# Nanobody mutations against a STAS domain-containing protein

The target is a STAS domain-containing protein from Betaproteobacteria, possibly a single domain of it.

Target sequence: MPLSPQRHRPSKMTAVITLTGGLVLDSICRIEREFADQLRQSTLVVDLAGVSEVDSTAISLLLQWRRAAAAAGRQLQFRQPPASLLSLATLYGVEEFLQFSND

Starting nanobody sequence: EVKLVESGGGLVQPGGSLRLSCAASGFSISDHKVAWYRQTPGKQRDLVADILSDGSTNYGDSVKGRFTISRDNTKNTVYLQMNSLKPEDTAVYYCTAERVGPYLRIQLPDSWGQGTQVTVSS

In silico complex, binder last:
Amino acid sequence: MPLSPQRHRPSKMTAVITLTGGLVLDSICRIEREFADQLRQSTLVVDLAGVSEVDSTAISLLLQWRRAAAAAGRQLQFRQPPASLLSLATLYGVEEFLQFSND
Amino acid sequence: EVKLVESGGGLVQPGGSLRLSCAASGFSISDHKVAWYRQTPGKQRDLVADILSDGSTNYGDSVKGRFTISRDNTKNTVYLQMNSLKPEDTAVYYCTAERVGPYLRIQLPDSWGQGTQVTVSS
């Protein structure tokens, strides 16, 4: 019985989202709009290396994306967080919930 | 479901022509840069051509003058017209798409392990 190859490629069907600039109150709504339809992907990698500025709304947004991905049964990876974002996550005690990864 | 599907490959004699299609479903390709890559066994992927959302194009040196990339946003499809095909054009061809916004660059996955095979031999 022939099987479709794409039925056995979920981990290889990864969309990569690269975030650049500020992850701050002034930009958060535009970032949300740009991101909104991406949770339809089965696996997402959000690359944070280009984030140059953060405030507390960054933490709220990333936690919201975690909750939305979990509710939709999607895999979500945050990678390459800048030090400023790691510091905020530690300050707010949510680093374990955000589950950042490094190279 | 958001995906890209490559088609149009086949077996062709040297000097022949093929037209590859990269069809998008689940999203509009009009905002995206689309690129064609090719890979021969045991070698790295090479950029063949790309087309930006504004219609500007770039080509790899080995295909310039022989291949033409184009977009038809009404059919949600990007094409690669390949003329004067040579044996060294034999490869699996893949398309990719990315959308660049002020804050996010979104790269859609290519069709790994599928693509469309082009074989140029007598």

The site comprises a target strand (A15 to T20), a neighbouring helical face (including S27, R30, I31, E34, F35 and Q38) and nearby loops. The nanobody's CDR3 pairs with the strand through backbone hydrogen bonds and rests side chains against the helix. Numbering runs sequentially along each chain and follows no antibody scheme.

All structures and outcomes here are computed, and none comes from an assay. Each candidate is made from the running best, and its mutations are carried forward only where stated.

## L to I at position 104

Binder L104 lies against target I17, L19, E34 and F35, and its backbone hydrogen-bonds to E34. Changing it to I makes predicted binding weaker. No reliable pose emerges. Isoleucine is just as hydrophobic but branches nearer the backbone, so shape probably matters between strand and helix.

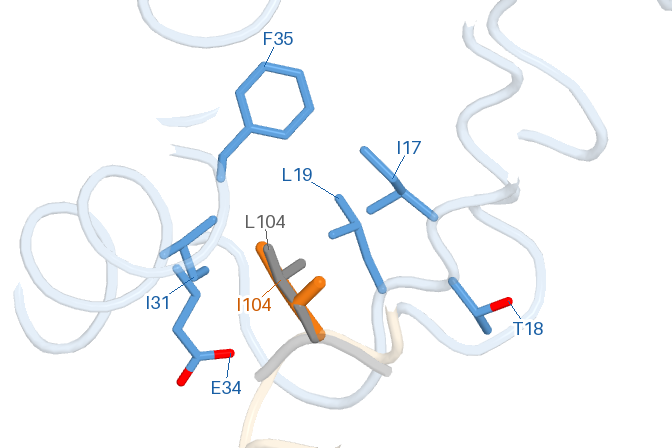
L to I at position 104, with the old side chain gray, the new one orange, and target residues including I17, L19, E34 and F35 blue. In every panel, a dashed line is a polar contact in that particular model; a bond that most other predictions lack is treated as absent in the text.

## G to L at position 101

Binder G101 only grazes target E34. The binder is altered by placing L here, and its predicted grip is thereby tightened. L101 rests against E34, probably covering the nonpolar stretch of that side chain as glycine cannot. This candidate becomes the running best.

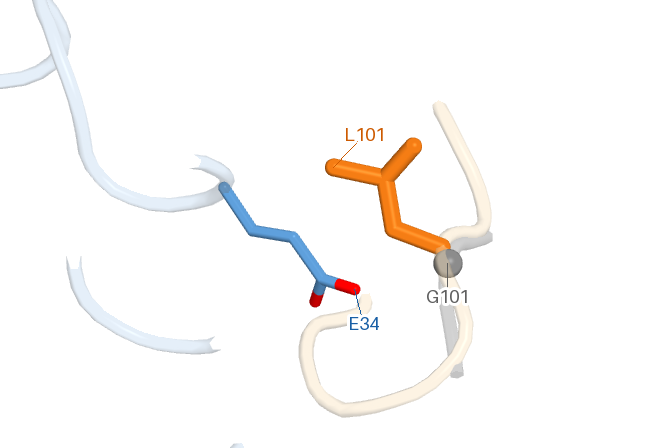
G to L at position 101, beside target E34.

## L to H at position 104

Binder L104 sits among target I17, L19, E34 and F35. H here vs. the running best: far weaker predicted binding. The complex has no dependable pose, and the polar ring likely suits this mostly hydrophobic patch poorly.

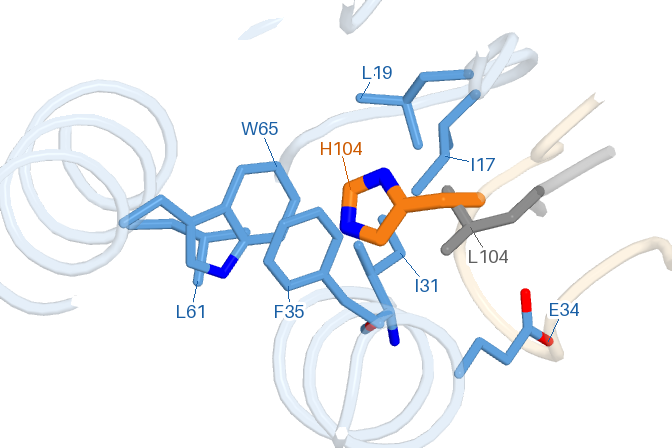
L to H at position 104, overlaid on the earlier pose near target I17, L19, E34 and F35.

## Y to F at position 103

Binder Y103 leans on target S27, R30, I31 and E34, while its backbone bonds to T20 and E34. Changing it to F makes predicted binding about the same. F103 keeps all these contacts, suggesting that the hydroxyl adds little. The running best retains Y103.

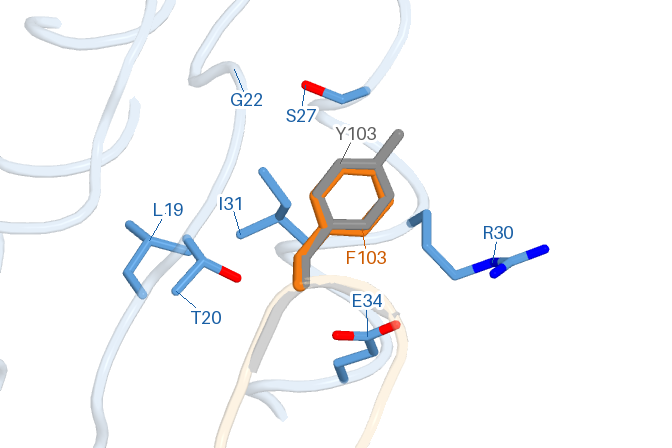
Y to F at position 103, with target T20, S27, R30, I31 and E34.

## L to Y at position 101

Binder L101 contacts target E34. With Y in its place, the predicted grip is greatly loosened. No pose can be assigned with confidence. The position may have room for a flexible aliphatic chain but not a large, rigid ring.

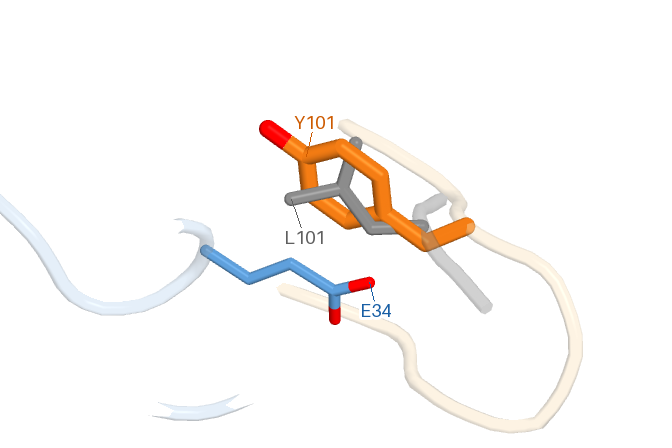
L to Y at position 101, overlaid on the earlier pose beside target E34.

## L to Y at position 101 and Y to T at position 103

Binder L101 touches target E34, and Y103 covers the helix at S27, R30, I31 and E34. This pair vs. the running best: far weaker predicted binding, with no trustworthy pose. Y101 alone already causes a large loss, so the effect of removing the ring at 103 is unclear.

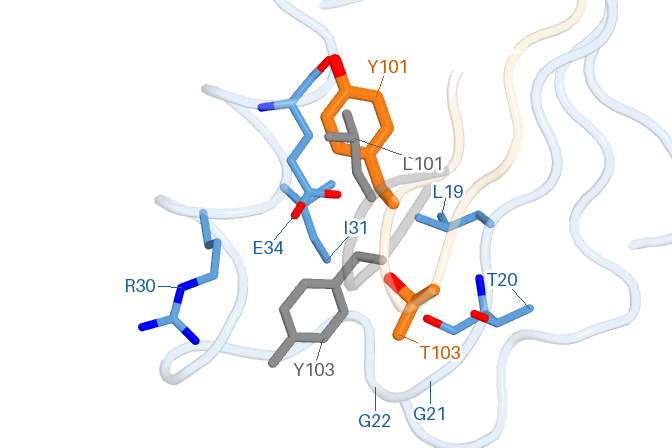
L to Y at position 101 and Y to T at position 103, overlaid on the earlier pose near target T20, R30, I31 and E34.

## L to N at position 104 and Q to L at position 107

Binder L104 occupies the patch around target I17, L19 and F35, while Q107 touches V16 and pairs with its backbone. Together the mutations make predicted binding far weaker. The pose is uncertain. A polar amide in the hydrophobic patch is a plausible cause, but neither mutation is tested alone.

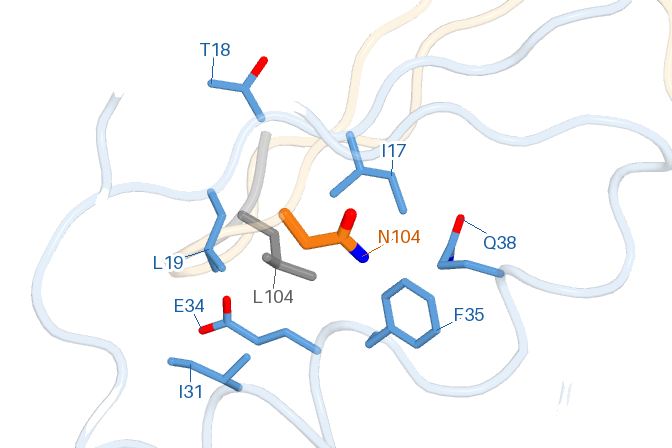
L to N at position 104, overlaid on the earlier pose near target I17, L19, E34 and F35.

## Q to A at position 107

Binder Q107 meets target V16 through both packing and a backbone hydrogen bond. The binder is altered by trimming it to A, and its modelled grip is loosened. The pose shifts, and A107 keeps the bond but loses the packing, which suggests that the longer side chain contributes.

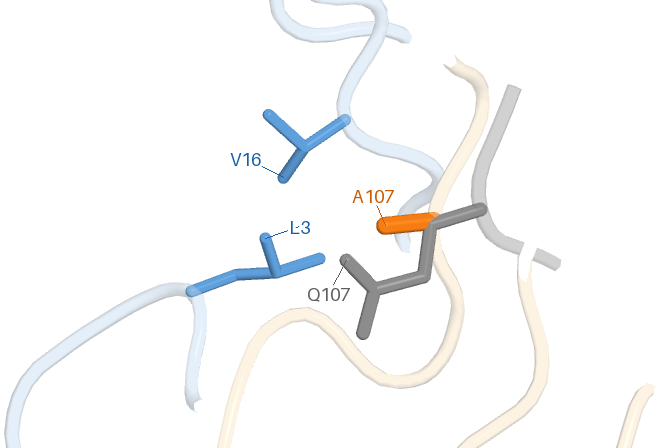
Q to A at position 107, with target L3 and V16.

## R to T at position 105 and I to K at position 106

Binder R105 pairs with the backbone of target T18, and I106 rests on I17 and Q38. This pair vs. the running best: weaker predicted binding. No clear pose results. Placing a charge near I17 may be costly, as may losing the arginine, and the two effects cannot be separated.

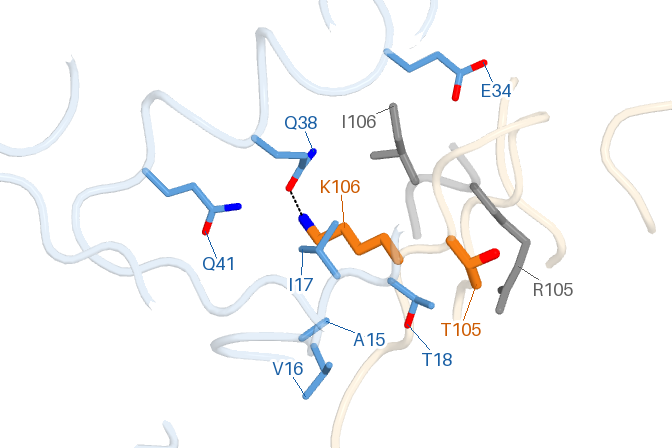
R to T at position 105 and I to K at position 106, with target I17, T18 and Q38.

## L to F at position 104 and I to T at position 106

Binder L104 and I106 share target I17, with L104 also reaching L19, E34 and F35, and I106 reaching Q38. These mutations make predicted binding far weaker and leave the pose unresolved. F104 may crowd the patch, while T106 offers less nonpolar surface, so either could be responsible.

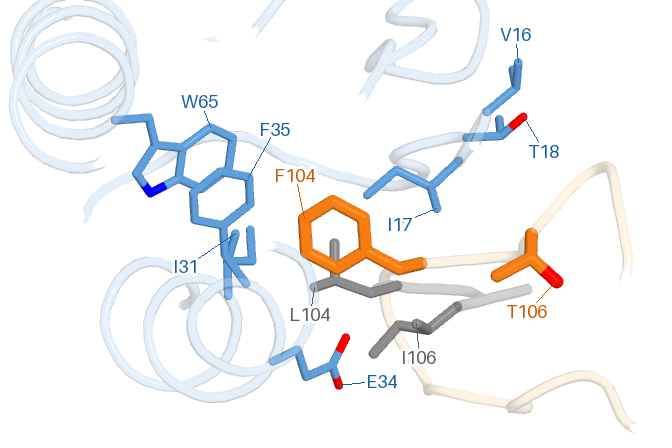
L to F at position 104 and I to T at position 106, with target I17, I31, E34 and F35.

## P to A at position 109

Binder P109 lies against target M13, T14 and A15. With A substituted, the predicted grip stays about as it was. A109 pairs with the backbone of T14, binder V2 gains contact with target Q41, and binder L108 with target A15. These gains may simply offset the lost proline packing. The running best keeps P109.

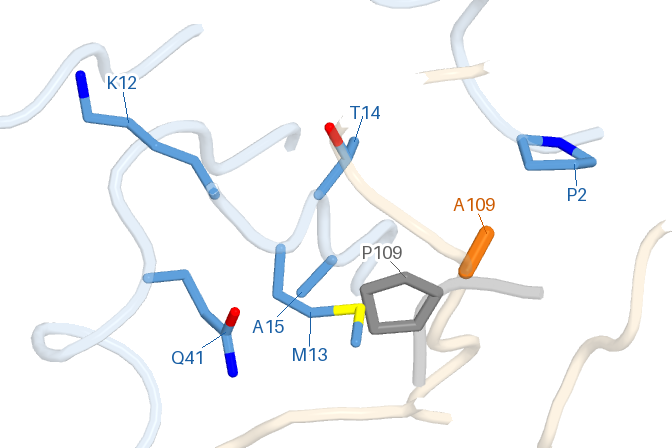
P to A at position 109, with target M13, T14, A15 and Q41.

## R to Y at position 105

Binder R105 forms a backbone hydrogen bond with target T18. Y here vs. the running best: far weaker predicted binding, without a reliable pose. Tyrosine could in principle form the same bond, so the contacts do not explain the loss.

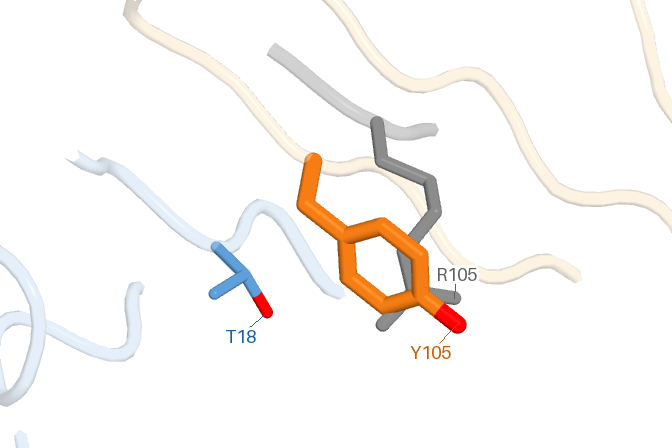
R to Y at position 105, beside target T18.

## P to R at position 102 and D to G at position 110

Binder P102 brushes target T20 and E34, and D110 has no lasting target contact. The two mutations make predicted binding stronger. In a shifted pose, R102 lies against target R30 despite their like charges, and its backbone bonds to E34. G110 just reaches target K12.

Replacing proline frees a backbone NH for hydrogen bonding, and glycine may let the loop relax, but neither mutation can be credited alone. Both join L101 in the running best.

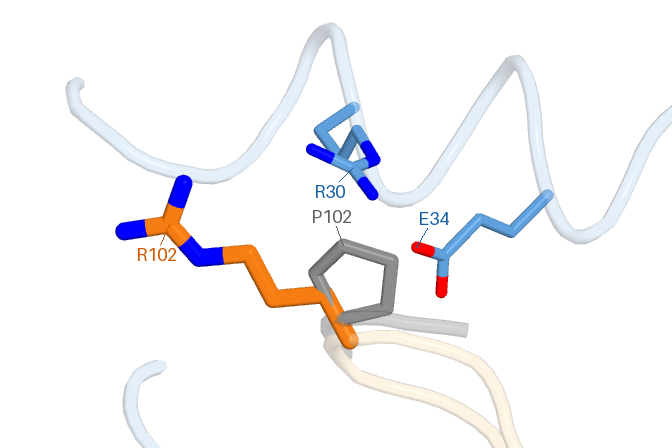
P to R at position 102, with target R30 and E34.

## R to I at position 105 and Q to I at position 107

Binder R105 and Q107 pair with the backbone of target T18 and V16, respectively. The binder is altered by putting I at both, and its predicted grip is greatly loosened. No dependable pose remains. Isoleucine generally favors strands, so that tendency alone appears insufficient here.

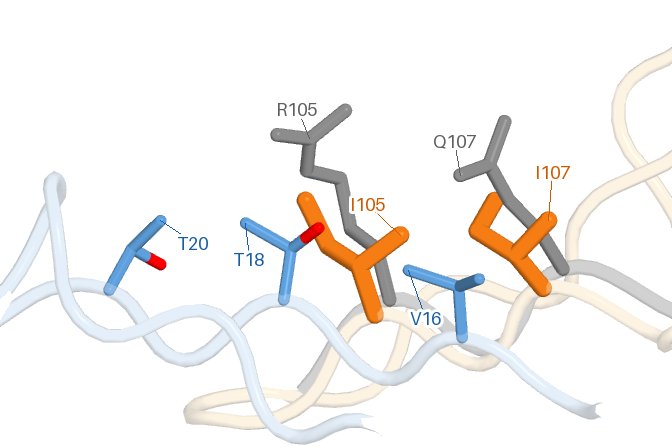
R to I at position 105 and Q to I at position 107, overlaid on the earlier pose near target V16, T18 and T20.

## Y to R at position 103 and G to S at position 110

Binder Y103 covers target S27, R30, I31 and E34, while G110 skims K12. This pair vs. the running best: far weaker predicted binding, with the pose in doubt. R103 would replace aromatic packing with another positive charge near target R30 and binder R102. That is a plausible cost, though S110 may also restrict the loop.

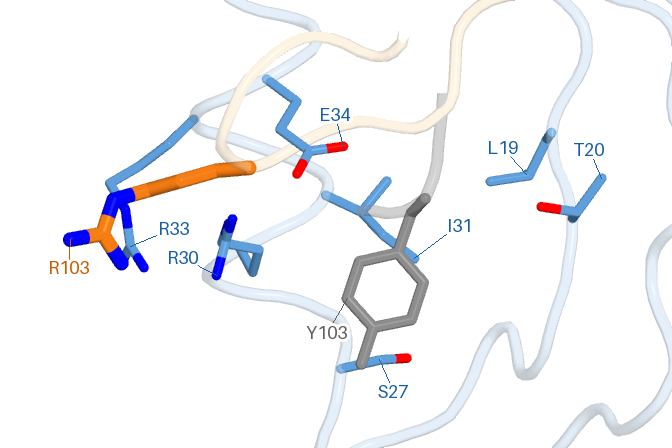
Y to R at position 103, overlaid on the earlier pose near target S27, R30, I31 and E34.

## H to Y at position 32

Binder H32, in CDR1, makes no consistent contact with the target. Changing it to Y makes predicted binding far stronger, and the mutation enters the running best.

Y32 itself only grazes target Q38, but the pose shifts. Binder V2 and L108 gain packing against target Q41 and A15, respectively, and binder G110 pairs with the backbone of T14. Meanwhile binder I106 leaves target I17, and P109 leaves T14 and A15. The benefit is probably indirect, with the larger ring helping to reseat CDR3.

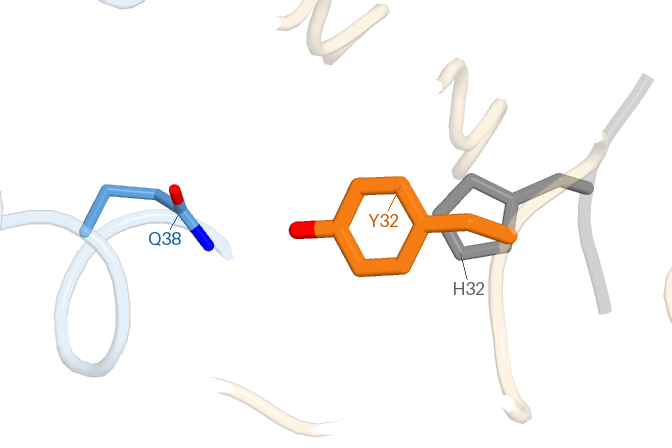
H to Y at position 32, beside target Q38.

## R to Q at position 105

Binder R105 still pairs with the backbone of target T18. With Q in its place, the predicted grip is loosened. Q105 keeps that bond, but the one between binder G110 and target T14 disappears. Since tyrosine also fares poorly, arginine's charge or length may help to position the loop.

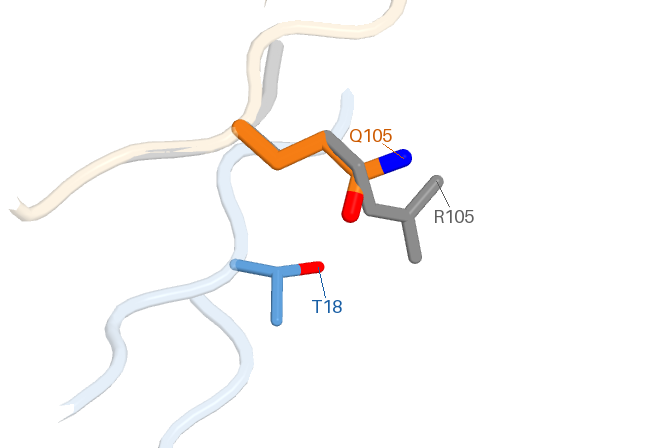
R to Q at position 105, beside target T18.

## L to V at position 101 and L to W at position 104

Binder L101 touches target E34, and L104 nestles among I17, L19, E34 and F35. This pair vs. the running best: far weaker predicted binding, with no settled pose. Tryptophan is probably too bulky for the patch, although the shorter V101 may contribute.

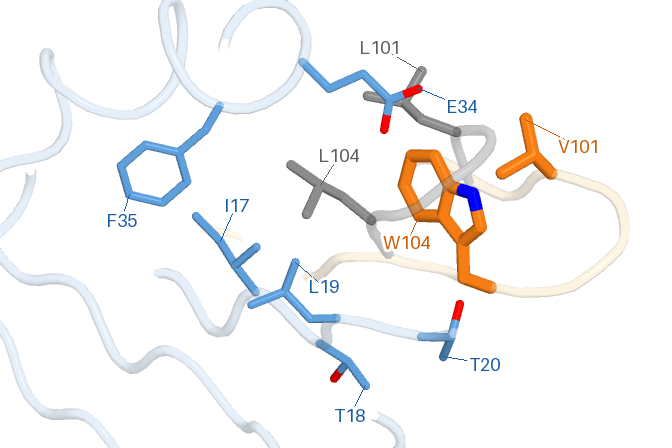
L to V at position 101 and L to W at position 104, overlaid on the earlier pose near target I17, L19, E34 and F35.

## The overall best design

The best design carries H to Y at position 32, G to L at position 101, P to R at position 102 and D to G at position 110. Its predicted binding is far stronger than the starting nanobody's, and its interface is modelled with confidence.

Final sequence: EVKLVESGGGLVQPGGSLRLSCAASGFSISDYKVAWYRQTPGKQRDLVADILSDGSTNYGDSVKGRFTISRDNTKNTVYLQMNSLKPEDTAVYYCTAERVLRYLRIQLPGSWGQGTQVTVSS

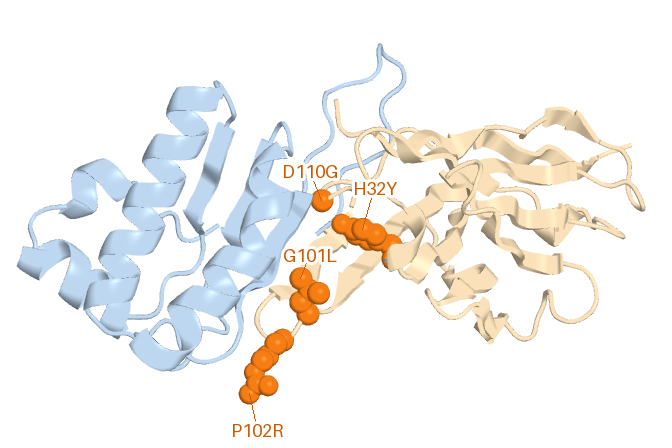
The final complex, with the target pale blue, the binder pale orange and the mutated side chains as orange spheres.

## What this target wants from a binder

The predictions favor a CDR3 whose backbone at positions 103, 105, 107 and 110 pairs with target T20, T18, V16 and T14. For packing, they favor leucine at binder position 104 against target I17, L19 and F35, an aromatic Y or F at 103 against the helix, and leucine at 101 over target E34.

They also favor some binder residues with modest side-chain contact: R105, Q107, Y32, and R102 with G110 as a pair. Position 109 accepts P or A. I106, beside target Q38, is reasonable to keep, though it is never varied alone.

The clearest changes to avoid are isoleucine or histidine at 104, tyrosine at 101, tyrosine or glutamine at 105, and alanine at 107. Other polar or bulky residues at 104 and nonaromatic ones at 103 also look unfavorable, but that evidence comes only from paired mutations.